# An antibody Fv against a Coriobacteriia nucleotidyltransferase domain

The starting design is an antibody Fv that sits across one helix and the following loop of its target, a nucleotidyltransferase domain-containing protein from Coriobacteriia. All structures and outcomes here come from a prediction model, and real binding may differ.

Target: MENTGIKQSVLESIVECARRHGLARVVLFGSRARGSHRPKSDIDLALAGGDQTRFVLDLEEEAPTLLRFDFVNLDGPASPELLARIQTDGKVLYEEAR

Starting design: VH: EVQLQQSGPGLVKPSQTLSLTCAISGDSVSSSNVFWNWIRQSPSRGLEWLGRTTYLSQWLNDYAVSVKSRITINPDTSKNQFSLQLNSVTPEDTAVYYCARKEKPYSSGRPKSKTDVWGQGTMVTVSS VL: QAVVTQPASVSGSPGQSITISCTGTSSDVGSMDRASWYQQHPGKAPKLIIYEVSKRPSGISYRFSGSKSGNTASLTISGLQAEDEANYYCSSGPSFRSFGGGTKVTVL

The two are predicted to dock like this:
């Protein structure tokens, strides 16, 4: 999880929020996952399982960051190109036990 | 200065639909980094959050479990307002209803003093 | 059931300090690190007076202060005045989803 430019307090917010809403996985992708981000680059998250709407809304309200989040629902329709980038570059931030 | 002005009937019969509107001035309902909420208050339940809507590339809604099957919150960008509909009301839905604007603590790239904006409240009685 | 628990009432005389406690009850959210406090006078909407445990919004008197210890947040009103007579609600977080049952403050 090093070299993403994401503060530990923000990572902890993502993990706690994911656990609270029963997500199966949260995957960081995009420039921050590749290490090519700029200081203002978005935090791109791909989400699987759980109550993703409540996760998104609570994270937007609770996370201590000025950066924007972008969200992709892995359980929904997404372009093959986007899914391939997530597969290739993604860093798993949260995965449910079991 | 942001202000919220509520409107809607104060008396609703059991089994009917409660419908309230919150008009926004000094901001846009589609503003990023803002949550638009409905909260109600009664002596027996105190303050009870009902739900929220926000624009995050699309409109998203989040409803309290206790009312999820009966509630709808709709933004109206053309009138710059958002509404509450609560179906199949009973006397237990009697309360003062508030709309409220909640800004994210870290929105828009600048730290802000956290300030909520609330509507004036609407007393709704559900009675035959 | 409320996520947090508050006393039903607290009273004090003018000039005294009073403290209202707010204890988290959920094992899933055991932290009061984002606790908020609201003041409500009769017939008016609630007003945010403390957020993130101890921070005051612009325009809120320094007589209102907040703290936490473990799973308990506290609101302290120093120099109690007649206009402080109101209901006070705590929340465990920044959202409106976790209000306590409220504490009526009476100024004697």
């Amino acid at each position: 999880m090093e070299n993403t430019g994401i503060k530990q307090s923000v990572l902890e917010s993502i993990v706690e929020c994911a656990r609270r809403h029963g997500l199966a996985r949260v995957v960081l992708f995009g420039s921050r996952a590749r290490g090519s981000h700029r200081p203002k680059s978005d935090i791109d998250l791909a989400l699987a399982g759980g109550d993703q709407t409540r996760f998104v809304l609570d994270l937007e309200e609770e996370a201590p960051t000025l950066l924007r989040f972008d969200f992709v629902n892995l359980d929904g329709p997404a372009s093959p190109e986007l899914l391939a980038r997530i597969q290739t570059d993604g860093k798993v931030l949260y995965e449910e036990a079991r | 200065e942001v202000q919220l002005q509520q409107s809607g009937p104060g008396l609703v019969k059991p089994s009917q639909t409660l419908s309230l509107t919150c008009a926004i001035s000094g901001d846009s309902v589609s503003s990023s980094n803002v949550f638009w909420n409905w909260i109600r208050q009664s002596p027996s339940r105190g303050l009870e959050w009902l739900g929220r809507t926000t624009y995050l590339s699309q409109w998203l809604n989040d409803y309290a479990v206790s009312v999820k099957s009966r509630i709808t919150i709709n933004p109206d960008t053309s009138k710059n307002q958002f509404s509450l509909q609560l179906n199949s009301v009973t006397p237990e839905d009697t309360a003062v209803y508030y709309c409220a604007r909640k800004e994210k603590p870290y929105s828009s790239g600048r730290p802000k003093s956290k300030t909520d904006v609330w509507g004036q409240g609407t007393m709704v009685t559900v009675s035959s | 059931q409320a996520v947090v628990t508050q006393p039903a009432s607290v009273s004090g005389s003018p000039g005294q300090s009073i403290t209202i406690s707010c204890t988290g009850t959920s094992s899933d959210v055991g932290s009061m690190d984002r606790a908020s406090w609201y003041q409500q006078h009769p017939g008016k909407a609630p007003k945010l007076i403390i957020y993130e445990v101890s921070k005051r919004p612009s325009g809120i008197s320094y007589r209102f202060s907040g703290s936490k210890s473990g799973n308990t947040a506290s609101l302290t009103i120093s120099g109690l005045q007649a206009e402080d007579e109101a209901n006070y609600y705590c929340s465990s977080g920044p959202s409106f989803r976790s209000f306590g049952g409220g504490t009526k403050v009476t100024v004697l």

Each chain is numbered sequentially, without an antibody numbering scheme. Binder residues are marked VH or VL, and unmarked residues belong to the target.

On the helix, VH Phe35, VH Arg52 and VH Leu60 surround Leu57. VH Arg52 forms salt bridges with Asp58 and Glu61, VH Lys104 with Glu60, and VL Arg97 with Asp58. Framework VH Asp62 pairs with Arg54, while VH Tyr106 rests on Pro64 and Leu66 in the loop. Each mutant is compared with the working design, the best so far.

## CDR-H2 and CDR-H3 along the helix

Q: What happens with VH Leu56Trp and Leu60Met in CDR-H2, plus VH Ser107Asp and Gly109Leu in CDR-H3?

A: The mutant scores far below the starting design, which stays. The original leucines lie against Glu60 and Leu57, and the CDR-H3 pair grazes Leu66. Added bulk may crowd the interface, but the mutant has no reliable pose to show this.

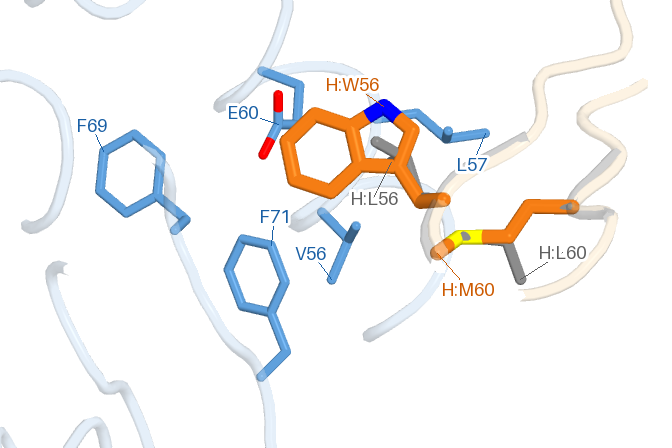
VH Leu56Trp and Leu60Met laid onto the earlier pose near Val56, Leu57 and Glu60, with old side chains gray, new ones orange and target residues blue. Only one of the repeated predictions is pictured each time, with dashes for its possible hydrogen bonds; the discussion ignores those that don't recur across predictions.

Q: What does VH Pro105Val do in CDR-H3?

A: Predicted binding is stronger, and this becomes the working design. Proline only brushes Glu61, whereas valine nestles against Glu61 and Glu62 and makes a backbone-to-backbone hydrogen bond with Glu61. Proline lacks an amide hydrogen and restricts the backbone, which may explain the difference.

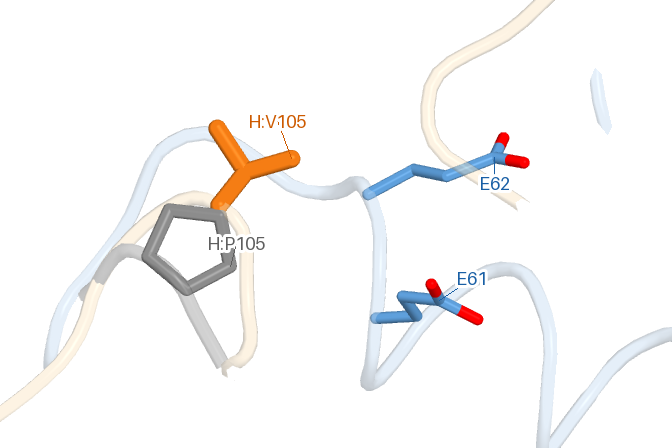
VH Pro105Val beside Glu61 and Glu62.

Q: How does VH Leu56Phe fare in CDR-H2?

A: It scores below the working design and is dropped. The ring trades leucine's contact with Glu60 for Thr53, Val56 and Leu57, and the pose shifts. New polar contacts appear, but VH Arg52 and VH Leu60 lose Leu57 and VH Phe35 loses Glu60. The larger side chain seems to displace its neighbours' packing.

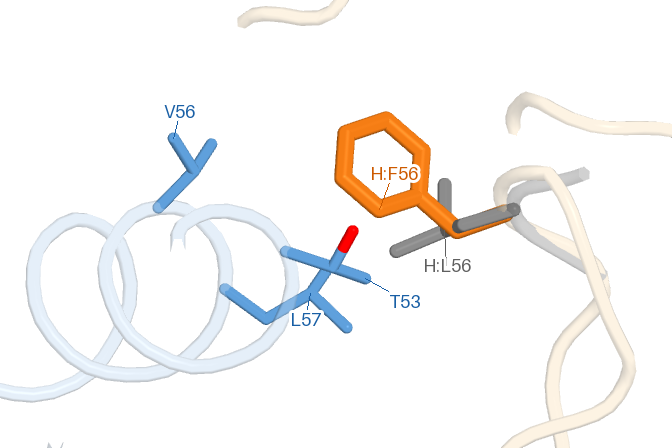
VH Leu56Phe near Thr53, Val56 and Leu57, with the old binder laid onto the new pose.

## Around Leu57

Q: What about VH Phe35Leu in CDR-H1?

A: This substitution is predicted to diminish binding and is not kept. Leucine still touches Leu57 and Glu61 but misses Glu60, and VH Val105 loses Glu62. The broader ring probably covers this stretch of helix better.

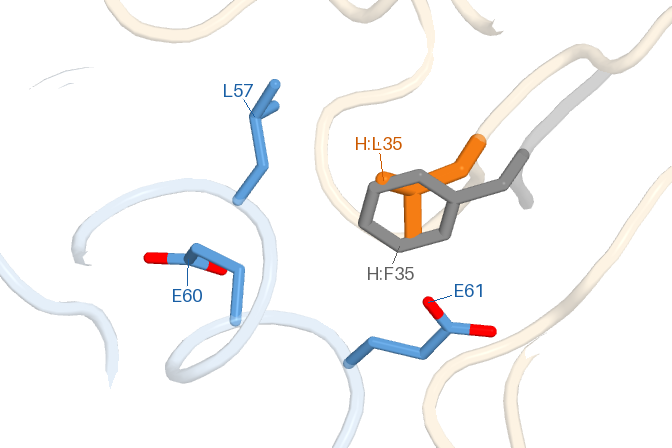
VH Phe35Leu with Leu57, Glu60 and Glu61.

Q: What follows from VH Leu60Lys, Ser108Leu and Gly109Arg, with VL Ser95Gln in CDR-L3?

A: Predicted binding is far weaker, so the working design stands. Of the original residues, only VH Leu60 has a firm contact, with Leu57. A charge beside that hydrophobic residue could be costly, but with no dependable pose and several substitutions, the cause stays open.

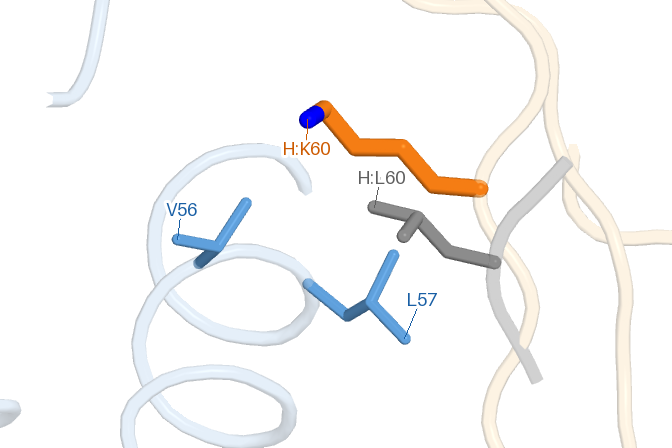
VH Leu60Lys near Val56 and Leu57.

Q: What is the effect of VH Thr54Ala in CDR-H2?

A: The mutant scores above the working design and replaces it. Both side chains only skim Leu57. However, VH Leu56 now reaches Leu57 and VH Leu60 adds Thr53 and Val56, although VH Val105 loses Glu62. The smaller residue may let the neighbouring leucines settle onto the helix.

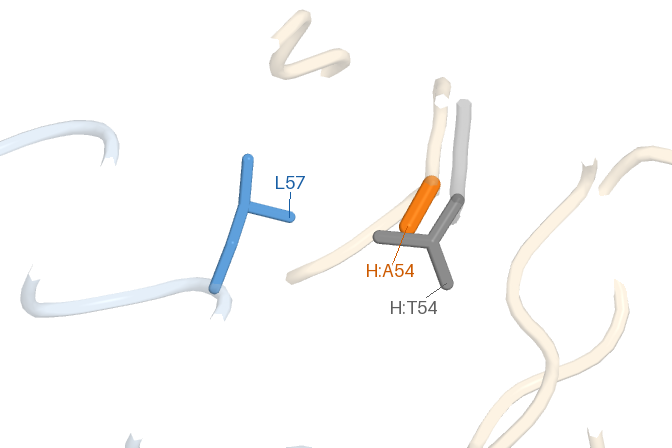
VH Thr54Ala next to Leu57.

## The loop around Leu66

Q: How do VH Glu103Thr and Ser108Pro perform in CDR-H3?

A: Together they are predicted to boost binding, and both carry forward. Proline sits against Leu66, which serine hardly reached, and VH Lys104 gains a hydrogen bond to the Ala63 backbone. VH position 103 has no lasting contact either way. Better packing or one less negative charge near an acidic helix could be responsible.

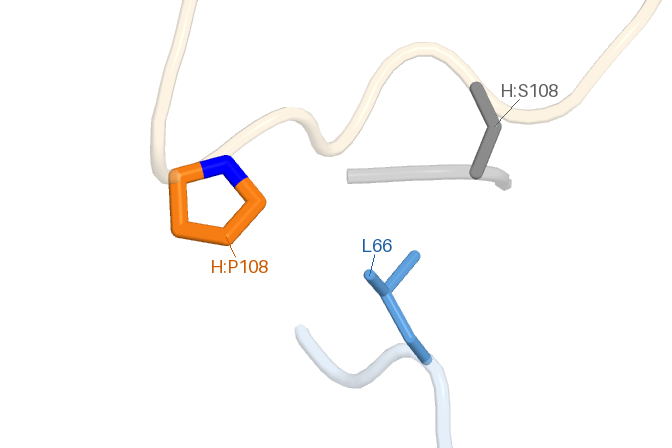
VH Ser108Pro at Leu66, with the old binder laid onto the new pose.

Q: And VH Tyr106Asn in CDR-H3, with VL Arg34Thr in CDR-L1?

A: Predicted binding is weaker, and the pair is discarded. Tyrosine covers Pro64, Thr65 and Leu66, while arginine lightly touches Glu16 and Glu62. Neither shorter replacement keeps a contact. Losing the ring is the likelier cause, though it is not tested alone.

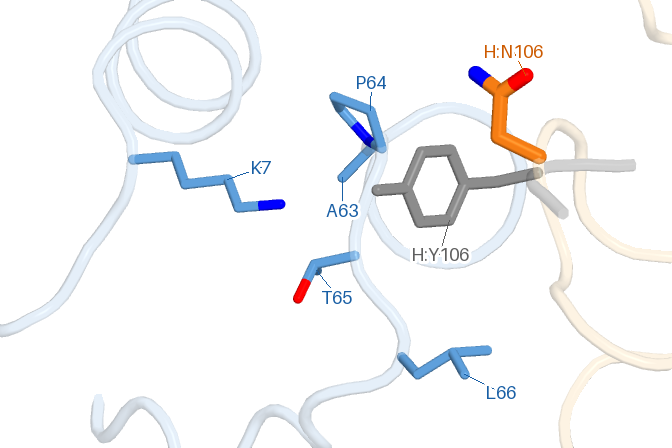
VH Tyr106Asn with Lys7 and the loop from Ala63 to Leu66.

## CDR-H2 and its neighbours

Q: Does VH Leu60Ile change anything?

A: It scores below the working design, so leucine stays. Both isomers contact Leu57, and elsewhere VH Lys104 loses its packing against Glu61. The contacts explain little, though isoleucine's branch near the backbone may fit less well.

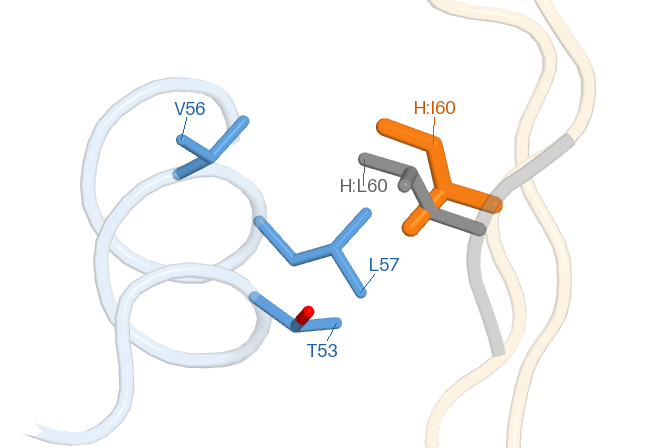
VH Leu60Ile near Thr53, Val56 and Leu57.

Q: What comes of VH Arg52Met with VH Tyr106Arg?

A: The combination is predicted to diminish binding and is set aside. Methionine keeps Leu57 but cannot form the salt bridges to Asp58 and Glu61. In a shifted pose, the new arginine keeps Leu66, pairs with Glu60 and bonds to the Leu67 backbone. It also gives up Pro64 and Thr65 and approaches the like-charged Arg68. Either substitution could account for the loss.

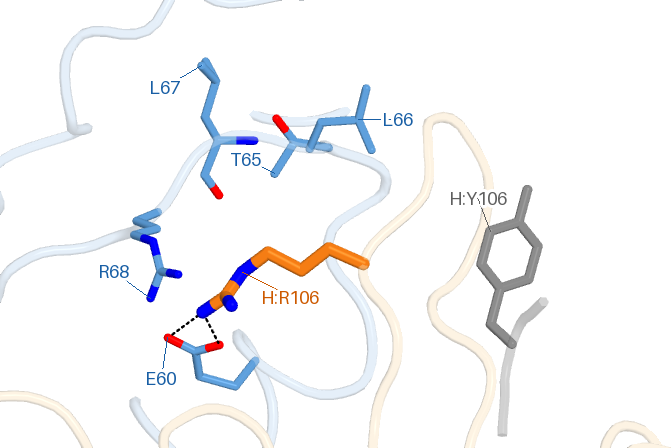
VH Tyr106Arg near Glu60, Leu66 and Arg68, with the old binder laid onto the new pose.

Q: How about VH Arg52Asn with VH Leu56Trp?

A: This mutant scores far below the working design, which is retained. No trustworthy pose emerges. Asparagine lacks the charge that arginine offers Asp58 and Glu61, and tryptophan may be too large for leucine's place against Leu57 and Glu60.

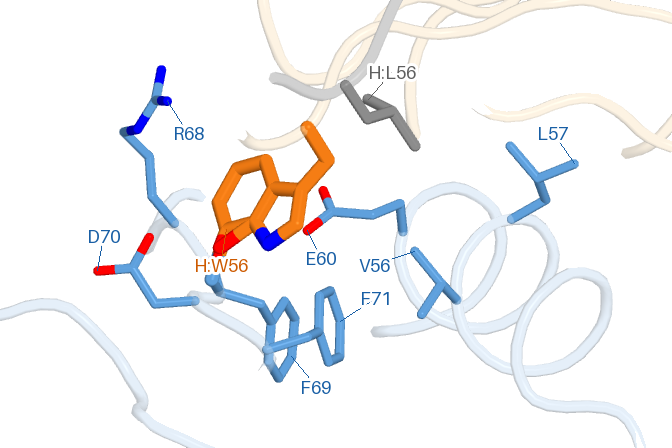
VH Leu56Trp near Val56, Leu57 and Glu60.

## Glu61, Glu62 and Arg68

Q: What happens with VH Asn33Gln in CDR-H1, VH Lys112Pro and Asp116Val in CDR-H3, and VL Ser95Thr?

A: Predicted binding is stronger, and the whole set enters the working design. The longer glutamine reaches Arg68, and threonine rests on Glu61 and Glu62, which serine only grazed. The CDR-H3 pair makes no stable contact before or after, but might reshape its loop, since VH Lys102 gains a salt bridge to Glu61. No single substitution can take the credit.

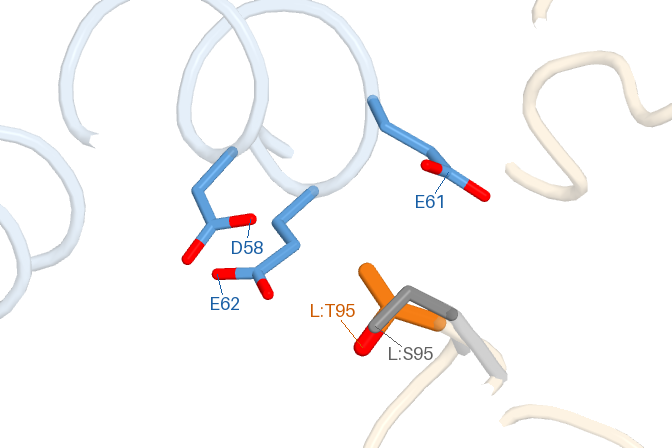
VL Ser95Thr beside Asp58, Glu61 and Glu62.

Q: What do VH Gln33Phe and VL Val29Gln, in CDR-L1, do?

A: Predicted binding is essentially unchanged, and the working design stays. Phenylalanine adds Glu60 and Leu66 to glutamine's Arg68 contact, and VH Ser32 gains a hydrogen bond to Arg68. VL position 29 remains out of contact. Extra contacts evidently need not improve a design.

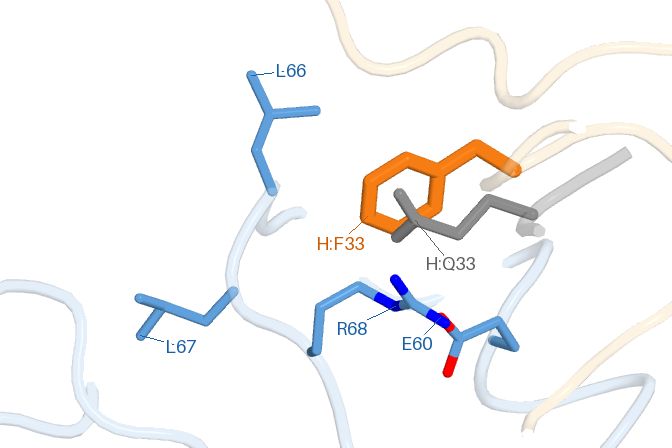
VH Gln33Phe with Glu60, Leu66 and Arg68.

## Across the helix face

Q: How does a mutant with VH Phe35Thr, Arg52Phe and Leu56Pro, plus VL Asp28Glu, compare?

A: It scores far below the working design and is dropped. The pose moves, and all these positions lose touch with the target, including VL position 28, which had skimmed Glu16 and Arg19. Removing so much packing around Leu57, along with the salt bridges of VH Arg52, probably unseats the binder.

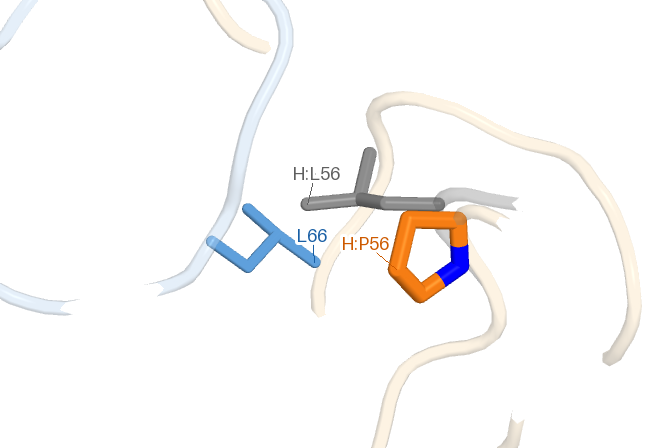
VH Leu56Pro and Leu66, with the old binder laid onto the new pose.

Q: What about VH Gln33Glu, Phe35Met and Asn61Ser, with VL Arg34Asp?

A: Predicted binding is weaker, and none is kept. Methionine preserves the ring's contacts, and VH position 61 stays marginal. The new glutamate loses Arg68, and the aspartate loses arginine's hydrogen bond to the Glu62 backbone. VH Lys104 swaps its bonds to the target backbone for a salt bridge with Glu60. The added acids may suit this acidic surface poorly.

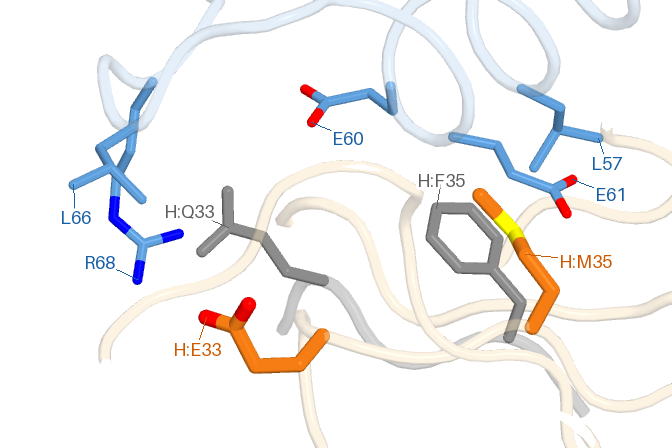
VH Phe35Met and Gln33Glu near Leu57, Glu60, Glu61 and Arg68.

Q: What results from VH Ala54Leu and Leu60Ile, with VL Arg34Tyr and Thr95Asn?

A: The set is predicted to diminish binding greatly, so the working design stands. VH Leu54 presses on Leu57, but VH Leu56 loses that contact, and VH position 60 loses Thr53 and Val56. Tyrosine forfeits the Glu62 backbone bond, while asparagine trades threonine's packing for a hydrogen bond to Glu62. Crowding at VH position 54 would fit the earlier gain from alanine, but is not isolated here.

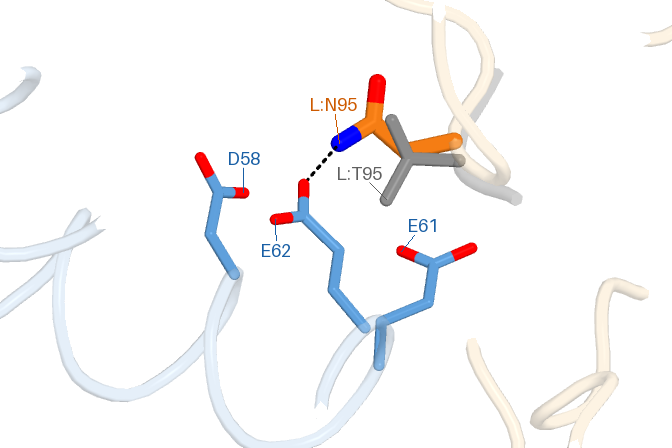
VL Thr95Asn with Asp58, Glu61 and Glu62.

## What the target wants

The best design carries VH Asn33Gln, Thr54Ala, Glu103Thr, Pro105Val, Ser108Pro, Lys112Pro and Asp116Val, plus VL Ser95Thr. It scores far above the start, with a confidently predicted interface.

Final design: VH: EVQLQQSGPGLVKPSQTLSLTCAISGDSVSSSQVFWNWIRQSPSRGLEWLGRTAYLSQWLNDYAVSVKSRITINPDTSKNQFSLQLNSVTPEDTAVYYCARKTKVYSPGRPPSKTVVWGQGTMVTVSS VL: QAVVTQPASVSGSPGQSITISCTGTSSDVGSMDRASWYQQHPGKAPKLIIYEVSKRPSGISYRFSGSKSGNTASLTISGLQAEDEANYYCSSGPTFRSFGGGTKVTVL

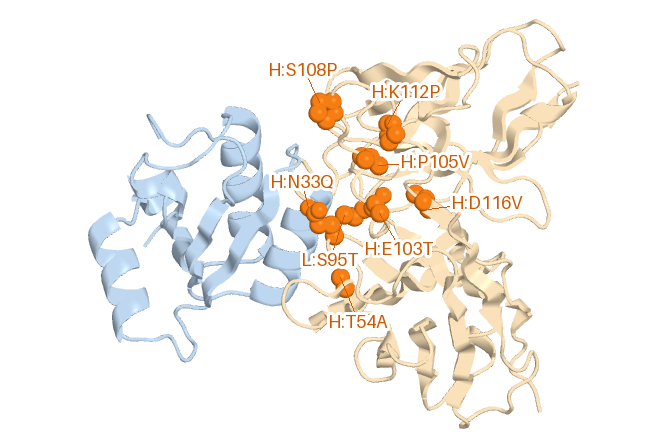
The final complex, with the target pale blue, the binder pale orange and side chains that differ from the start as orange spheres.

The predictions favor closely fitted hydrophobic packing around Leu57: phenylalanine at VH 35, leucines at VH 56 and 60, and a small alanine at VH 54. They also prefer valine to proline at VH 105.

Around that core, the favored design meets Asp58, Glu61 and Glu62 with positive side chains from VH Arg52, VH Lys102 and VL Arg97. VH Lys104 and VL Arg34 bond to the target backbone, VH Asp62 pairs with Arg54, and VL Thr95 packs against Glu61 and Glu62. VH Tyr106 and VH Pro108 cover the loop around Leu66.

The clearest substitutions to avoid are phenylalanine at VH 56, leucine at VH 35 and isoleucine at VH 60. Replacing VH Arg52, VH Tyr106 or VL Arg34 also looks unfavorable in the predictions, though that evidence comes only from combined substitutions.